# Antibody Fv against a clostridial MobA-like NTP transferase domain-containing protein

Target sequence: MKIAAVLMAAGASSRFGECKLIKEFASRPMFEYALDALPADKLCAVAVVSGRAEILAAAEARGFIPVLNDRPEDGPPRTIRLGMEAVGDADGIMFMVADQPLLRRESVAGEIDFFAKNAGSIVAMGHGARRGNPVIFPREFFDELKALRGERGGGAVMAAHRERKMLYQLENE

Starting Fv, with each chain numbered sequentially: VH: QVQLQQSGPELVKPGVSVKISCKASGYNFKGGEMYWVKQRPGQGLEWIGWIRPLDGLTKYNEKFKGKATLTADTSSSTASMQLSSLTSEDSAVYFCARRLSADGEYWGQGTSVTVSS VL: DIVLTQSPASLAVSLGQRATISCRASESLYLKGINFLNWYQQKPGQPPKLLIYRASNLASGIPARFSGSGSRTDFTLTINPVEADDVATYYCQQDLKTPLTFGSGTKLEIK

In silico complex, binder last:
Amino acid sequence: MKIAAVLMAAGASSRFGECKLIKEFASRPMFEYALDALPADKLCAVAVVSGRAEILAAAEARGFIPVLNDRPEDGPPRTIRLGMEAVGDADGIMFMVADQPLLRRESVAGEIDFFAKNAGSIVAMGHGARRGNPVIFPREFFDELKALRGERGGGAVMAAHRERKMLYQLENE
Amino acid sequence: QVQLQQSGPELVKPGVSVKISCKASGYNFKGGEMYWVKQRPGQGLEWIGWIRPLDGLTKYNEKFKGKATLTADTSSSTASMQLSSLTSEDSAVYFCARRLSADGEYWGQGTSVTVSS
Amino acid sequence: DIVLTQSPASLAVSLGQRATISCRASESLYLKGINFLNWYQQKPGQPPKLLIYRASNLASGIPARFSGSGSRTDFTLTINPVEADDVATYYCQQDLKTPLTFGSGTKLEIK
Repeated sequence: MKIAAVLMAAGASSRFGECKLIKEFASRPMFEYALDALPADKLCAVAVVSGRAEILAAAEARGFIPVLNDRPEDGPPRTIRLGMEAVGDADGIMFMVADQPLLRRESVAGEIDFFAKNAGSIVAMGHGARRGNPVIFPREFFDELKALRGERGGGAVMAAHRERKMLYQLENE
Repeated sequence: QVQLQQSGPELVKPGVSVKISCKASGYNFKGGEMYWVKQRPGQGLEWIGWIRPLDGLTKYNEKFKGKATLTADTSSSTASMQLSSLTSEDSAVYFCARRLSADGEYWGQGTSVTVSS
Repeated sequence: DIVLTQSPASLAVSLGQRATISCRASESLYLKGINFLNWYQQKPGQPPKLLIYRASNLASGIPARFSGSGSRTDFTLTINPVEADDVATYYCQQDLKTPLTFGSGTKLEIK
């Protein structure tokens, strides 16, 4: 089973916090924690989509595919499409945001394994009552993801297909 | 295959400057930060600072400001540290290092600097 | 600066037994669910090698007989069982705040 990842690090939307991604969390920029959480050995491809040179260079140094989004103001749909085009063919695509410094590599690896055992379901990471990123979509939903417009992200696809969702539940956040 | 290859040992007189190089291969040198560590015999490790090769941004341990100057040359994939006004306190092994994942760090082999009176 | 105090300074352990090394921080290393404390192994003539990151996570390629525990200011590295290859100096290191700081080291020897 081939599972790819798209790290959403474009940040032009204030809700994604591009300025926050450059700010330090502890002794390092926030975006580096997200890069470190990607279990490259479990992924067939990793694309990192951003408008910032420092994020793209850090991605490339780690062997990930740097993808420029020079119009981050166009919102999440452009970031999703660029990332999906860059990773190419896959059985599932994981979307991850760059402002989750608490996310552990082991948790992401576990979510990938859970998806592999439940292929055909949308898998979201659960922590308490909130569902959150990362979210893994099976191939069935790729055309719907590419068709997103406006300010809509992967959450819109999940909302349209609630019966297809499973949670990989964490006890800690 | 990621490698950090440091320049060879230095035996120098007090008051002189020395430049230690760290050549990177096997990854994109521009991304992230290269940091430097000092280790004196029988003493622990001291973080000197880091440099981001993309734009030359640096951060120093205050203890080493004025002593160490970090630079990077992206065309040769080489980070360098210059140590100025050497004293016997500067005799140590110096390492370059960088982190490329949560559990993956790469270190140079170390460069010994001996300041003899 | 955050000071890390290791104990003991040296330790002699028989093959097959447990070694326990302590690291105490001068202020909490805990931030939003993460303890910013790492453990390194260093053999003579070699650079340090990462063993444990974020207090308890085993680094890639490190044998499961190494483990880390603790939180906030009090941390422990455990080697169980000790093998001959484990003769080295061990350092804790914090990366919560700059300057990054290291403990003074614990030398492990085989009895």

Nothing here comes from an assay; all structures and effects on binding are model predictions.

## The target loop from E24 to P29

The VL L31K, D95E and T98H form of the binder is predicted to grip the target more tightly than the starting design. In CDR-L1, K31 keeps the leucine's packing on target F25, gives up target A26 and hydrogen-bonds to the F25 backbone. In CDR-L3, E95 retains a backbone hydrogen bond to target S27. H98 packs on S27 and bonds to its backbone, where threonine only grazed it. These polar contacts may outweigh losses elsewhere, but no substitution can be credited alone. This mutant becomes the template.

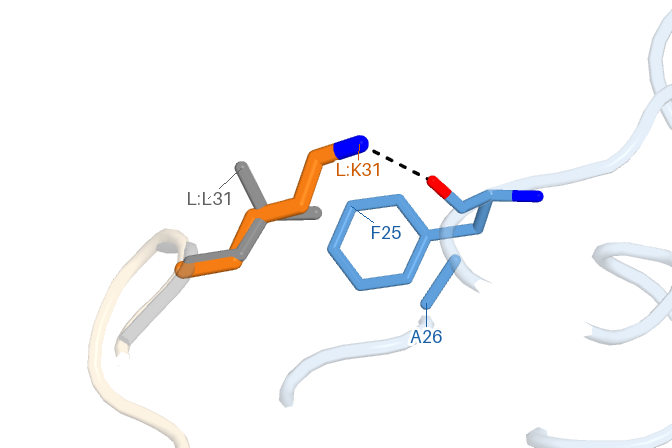
VL L31K beside target F25 and A26, with the old side chain gray, the new one orange and target residues blue. Each close-up shows one of several predicted models, with close polar atoms joined by dashes; the text counts only contacts that most of the models share.

Predicted binding after VH E33R is better than that of the template. The CDR-H1 glutamate sat near the like charge of target E32. Arginine instead forms a salt bridge with target E24, hydrogen-bonds to the target S27 backbone and packs on target P29. VH R52 also gains a salt bridge with target E54, although the new hydrogen bonds of VL K31 and H98 disappear. Trading repulsion for attraction probably drives the gain, and R33 is carried forward.

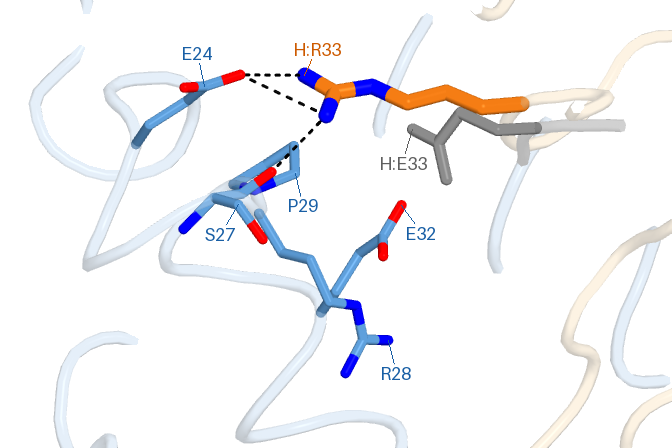
VH E33R with target E24, S27, R28, P29 and E32.

Swapped into the template, VH R33M impairs modelled binding. Methionine still packs on target P29 but cannot reproduce the salt bridge or the hydrogen bond, and VH R52 lets go of target E54. The VL K31 and H98 hydrogen bonds return without making up the difference. Arginine's charged tip therefore seems to matter beyond its length, and R33 stays.

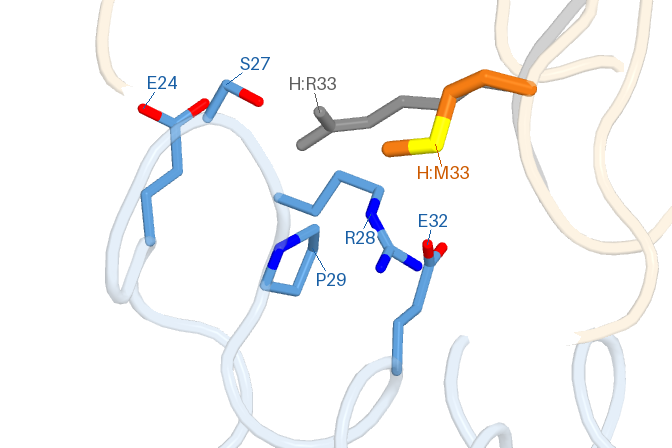
VH R33M with target E24, S27, R28, P29 and E32.

## Heavy-chain loops along the target helices

The VH L100M form is expected to grip the target about as tightly as the template. This CDR-H3 residue exchanges packing on target A61 for a backbone hydrogen bond to target R62, while VH D103 gains a salt bridge with target R105. The changes appear to balance, and leucine is kept.

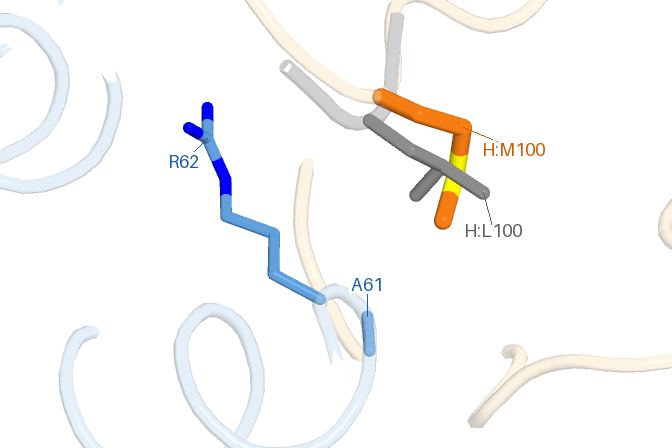
VH L100M beside target A61 and R62.

Computed binding after VH G31E is far worse than that of the template. The CDR-H1 glycine lies just against target A57, A58 and A61. With glutamate the model cannot settle on a reliable pose, so no new contacts can be read. A long, charged side chain plausibly has no room against this alanine-rich helix face, and glycine remains.

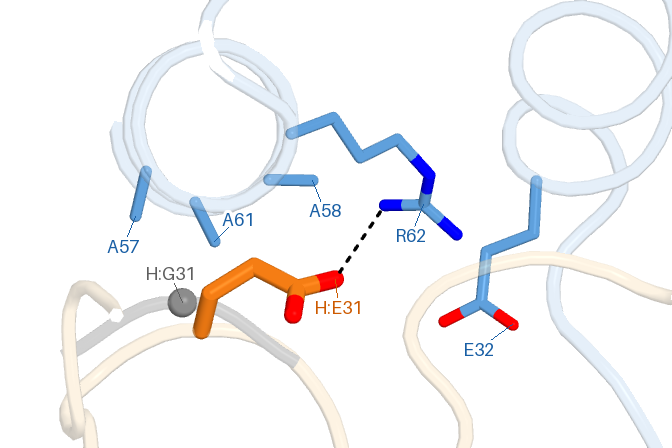
VH G31E with target E32, A57, A58, A61 and R62.

Introduced together, VH R33V, R99D and A102H severely impair predicted binding. V33 makes no lasting contact, forfeiting arginine's hold on target E24, S27 and P29. In CDR-H3, D99 removes a like-charge pairing with target R28 but hardly reaches that residue. H102 also just brushes R28, leaving behind alanine's packing on target D36. Losing R33 probably contributes, as it did with methionine, though the effects cannot be separated. None is kept.

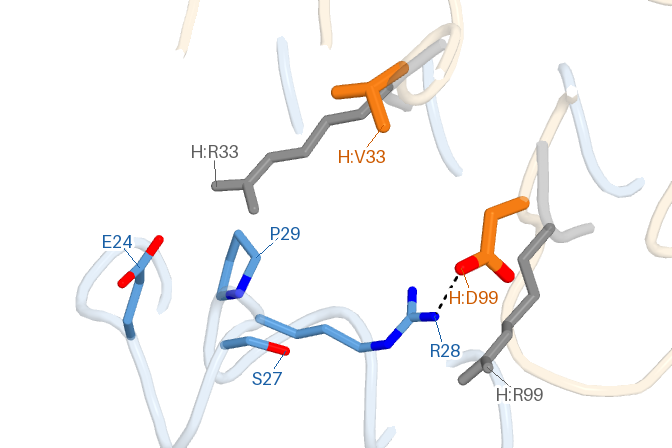
VH R33V and R99D with target E24, S27, R28 and P29.

## CDR-H1, CDR-H2 and CDR-L3

The form with VH Y35D, VH L54Q and VL L96H is modelled to grip the target far less tightly. VH Y35 only skimmed target R28, and aspartate finds no stable partner. In CDR-H2, Q54 replaces leucine's packing on target A53 and E54 with a hydrogen bond to the A53 backbone. VL H96 loses the main-chain hydrogen bond to target S27. Any of these could be costly, and the template is unchanged.

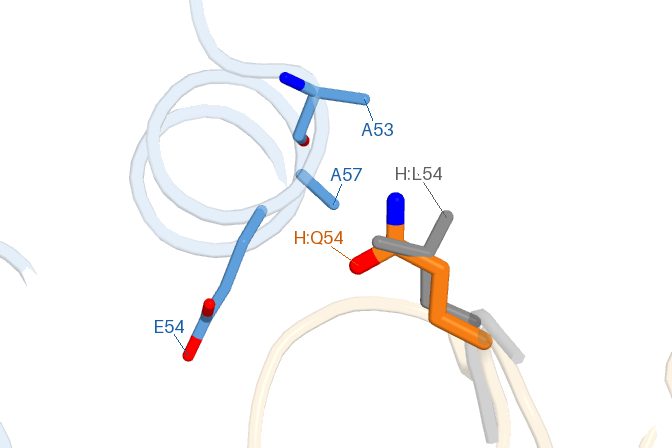
VH L54Q beside target A53, E54 and A57.

Expected binding after VL L100K is worse than that of the template. Both side chains make only marginal contact with target S27, but neighboring VL L96 loses its main-chain bond to S27 and VL H98 stops packing there. Lysine may disturb the shape of CDR-L3, so leucine stays.

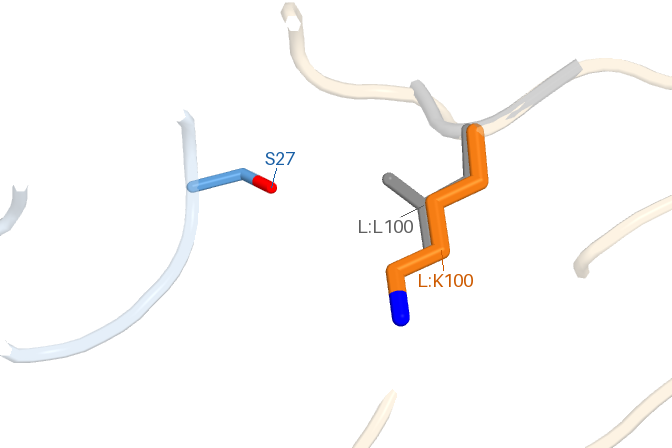
VL L100K near target S27.

Placed in the template, VH K30M leaves predicted binding essentially unaltered. Lysine and methionine alike scarcely reach target A57, which suggests a peripheral position. A hydrogen bond appears between VL N57 and target R104 without evident benefit, and the substitution is not adopted.

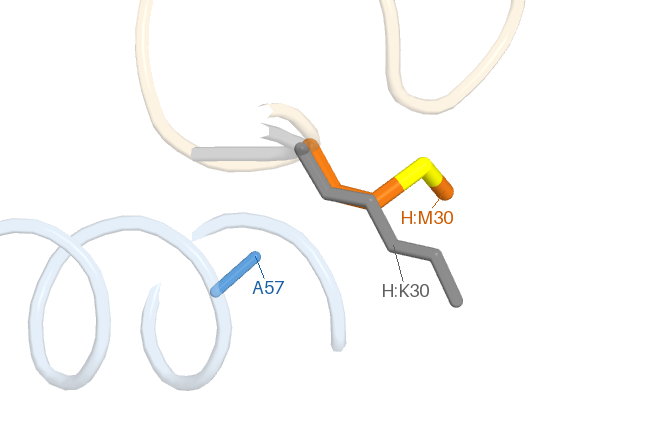
VH K30M near target A57.

## CDR-H3 and the light-chain loops

The VH L100Q and VL K31F form is predicted to grip the target more tightly. VH Q100 packs on target R62, whereas leucine packed on target A61. VL F31 rests on target F25 as lysine did, now offering an aromatic partner. More of CDR-H3 also engages: VH R98 hydrogen-bonds to the target A61 backbone, VH R99 makes a backbone hydrogen bond to target R28, and VH A102 packs on target R105. Better seating of this loop, aromatic packing or both could explain the gain. The pair enters the template.

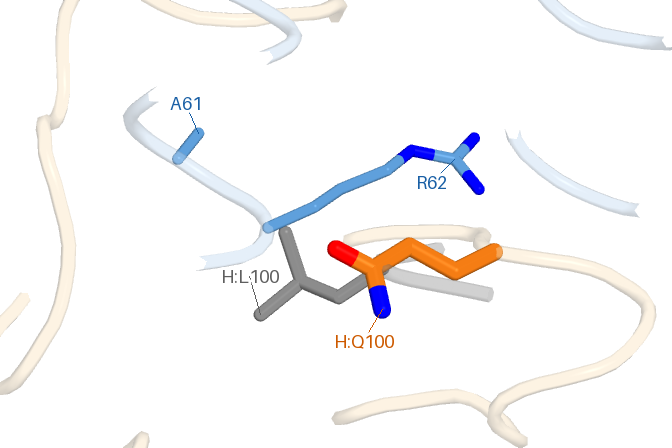
VH L100Q beside target A61 and R62.

Modelled binding after VL L96A is on par with that of the template. By this stage the leucine only grazes target A26 and S27, and alanine does the same. The larger side chain seems to add little at the interface, but the template retains it.

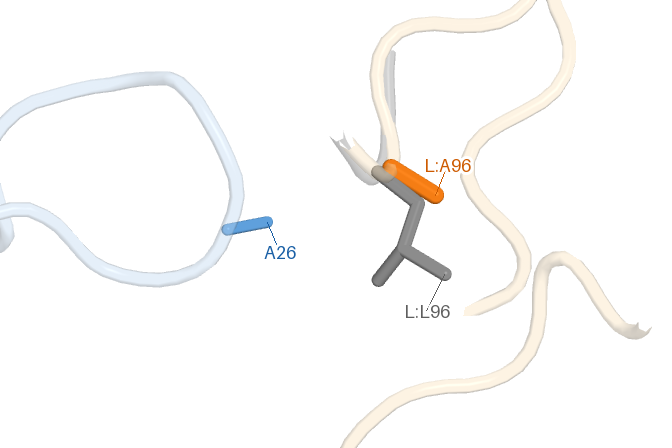
VL L96A near target A26.

## The heavy chain around target R62 and R28

Swapped into the template, VH Y27R and D103K greatly impair computed binding. In CDR-H1, R27 extends tyrosine's packing on target A61 to R62 and G63. In CDR-H3, D103 formed salt bridges with target R62 and R105; lysine loses these and presses a positive charge against R105. The hydrogen bonds of VH R98 and R99 also go, as does the packing of VH Q100. Charge reversal is a likely cause, though it is not tested alone. Neither substitution is kept.

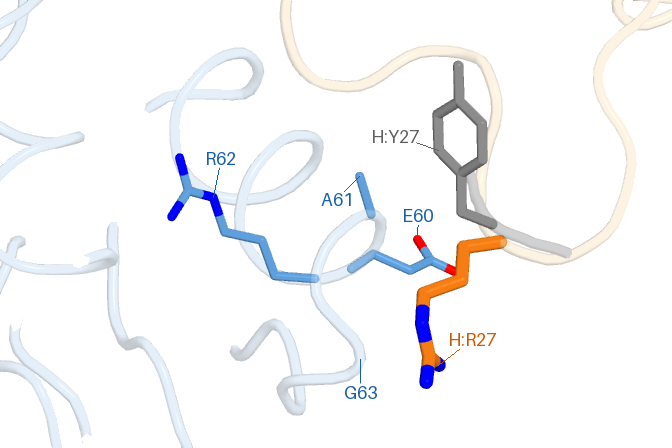
VH Y27R with target E60, A61, R62 and G63.

The VH G32K form is expected to grip the target far less tightly. The CDR-H1 glycine barely reached target A58, while lysine packs on target A61 and R62, close to the latter's positive charge. VH Y27 loses its packing and VH R98 and R99 their hydrogen bonds, although VH Q100 and A102 gain backbone bonds. Bulk and repulsion probably displace both loops, and glycine stays.

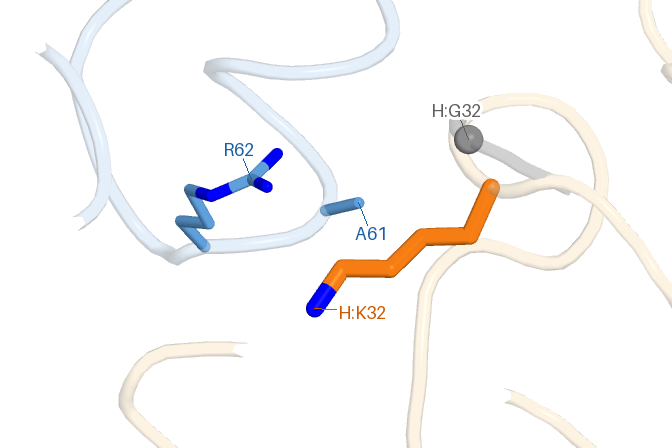
VH G32K beside target A61 and R62.

Predicted binding after VH R33Y, VH Q100Y and VL K32M is far worse than that of the template. VH Y33 keeps only the packing on target P29. VH Y100 leaves target R62 to pack on target R28 and bond to it through the backbone. VL M32 packs on target F25 much as lysine did. A new salt bridge from VH R99 to target E32 does not rescue the mutant. The result again fits a need for R33, although the other substitutions may share the blame, and none is carried forward.

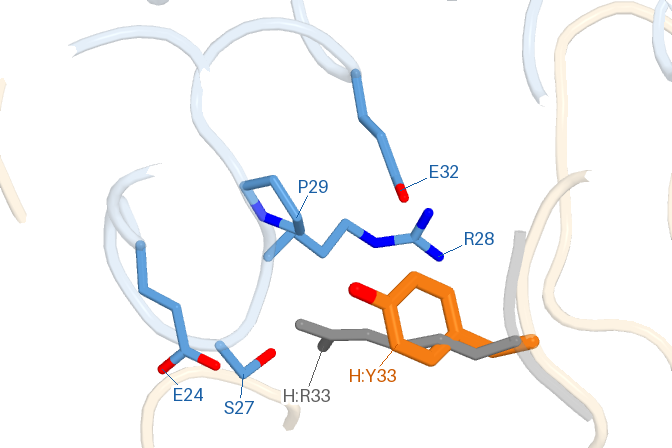
VH R33Y with target E24, S27, R28, P29 and E32.

## What the target favors

The best design carries VH E33R and L100Q with VL L31F, D95E and T98H. It is predicted to bind far better than the starting Fv, with a confidently modelled interface.

Final Fv: VH: QVQLQQSGPELVKPGVSVKISCKASGYNFKGGRMYWVKQRPGQGLEWIGWIRPLDGLTKYNEKFKGKATLTADTSSSTASMQLSSLTSEDSAVYFCARRQSADGEYWGQGTSVTVSS VL: DIVLTQSPASLAVSLGQRATISCRASESLYFKGINFLNWYQQKPGQPPKLLIYRASNLASGIPARFSGSGSRTDFTLTINPVEADDVATYYCQQELKHPLTFGSGTKLEIK

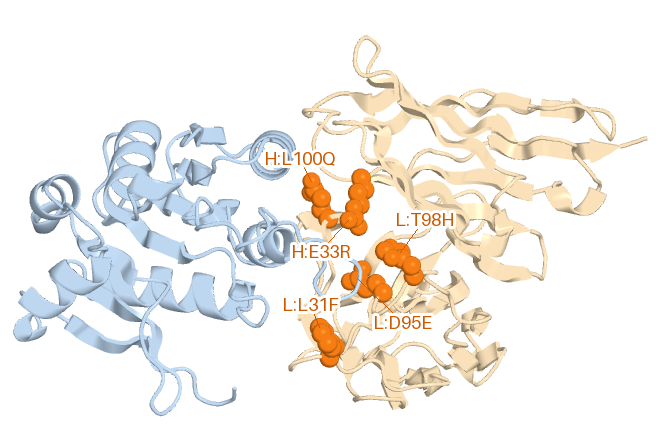
The final complex, with the target pale blue, the binder pale orange and side chains that differ from the start as orange spheres.

At the target's E24–P29 loop, the predictions most clearly favor arginine at VH 33, which combines a salt bridge, a hydrogen bond and packing. In the best model, aromatic VL F31 and F36 cover target F25, VL H98 packs on target S27, and VL E95 pairs with target R28.

Along the helices, the favored design matches charges: VH D103 with target R62 and R105, VH R52 with target E54, and VL R54 with target D36. VH Y27, L54 and Q100 supply packing. Support for these residues comes from modelled contacts and combined mutants, so it is less direct.

The predictions argue against replacing VH R33 with an uncharged residue, putting long charged side chains in place of VH G31 or G32, placing lysine at VL 100 and, more tentatively, making VH 103 positive. VH 30 and VL 96 appear more forgiving, tolerating methionine and alanine respectively.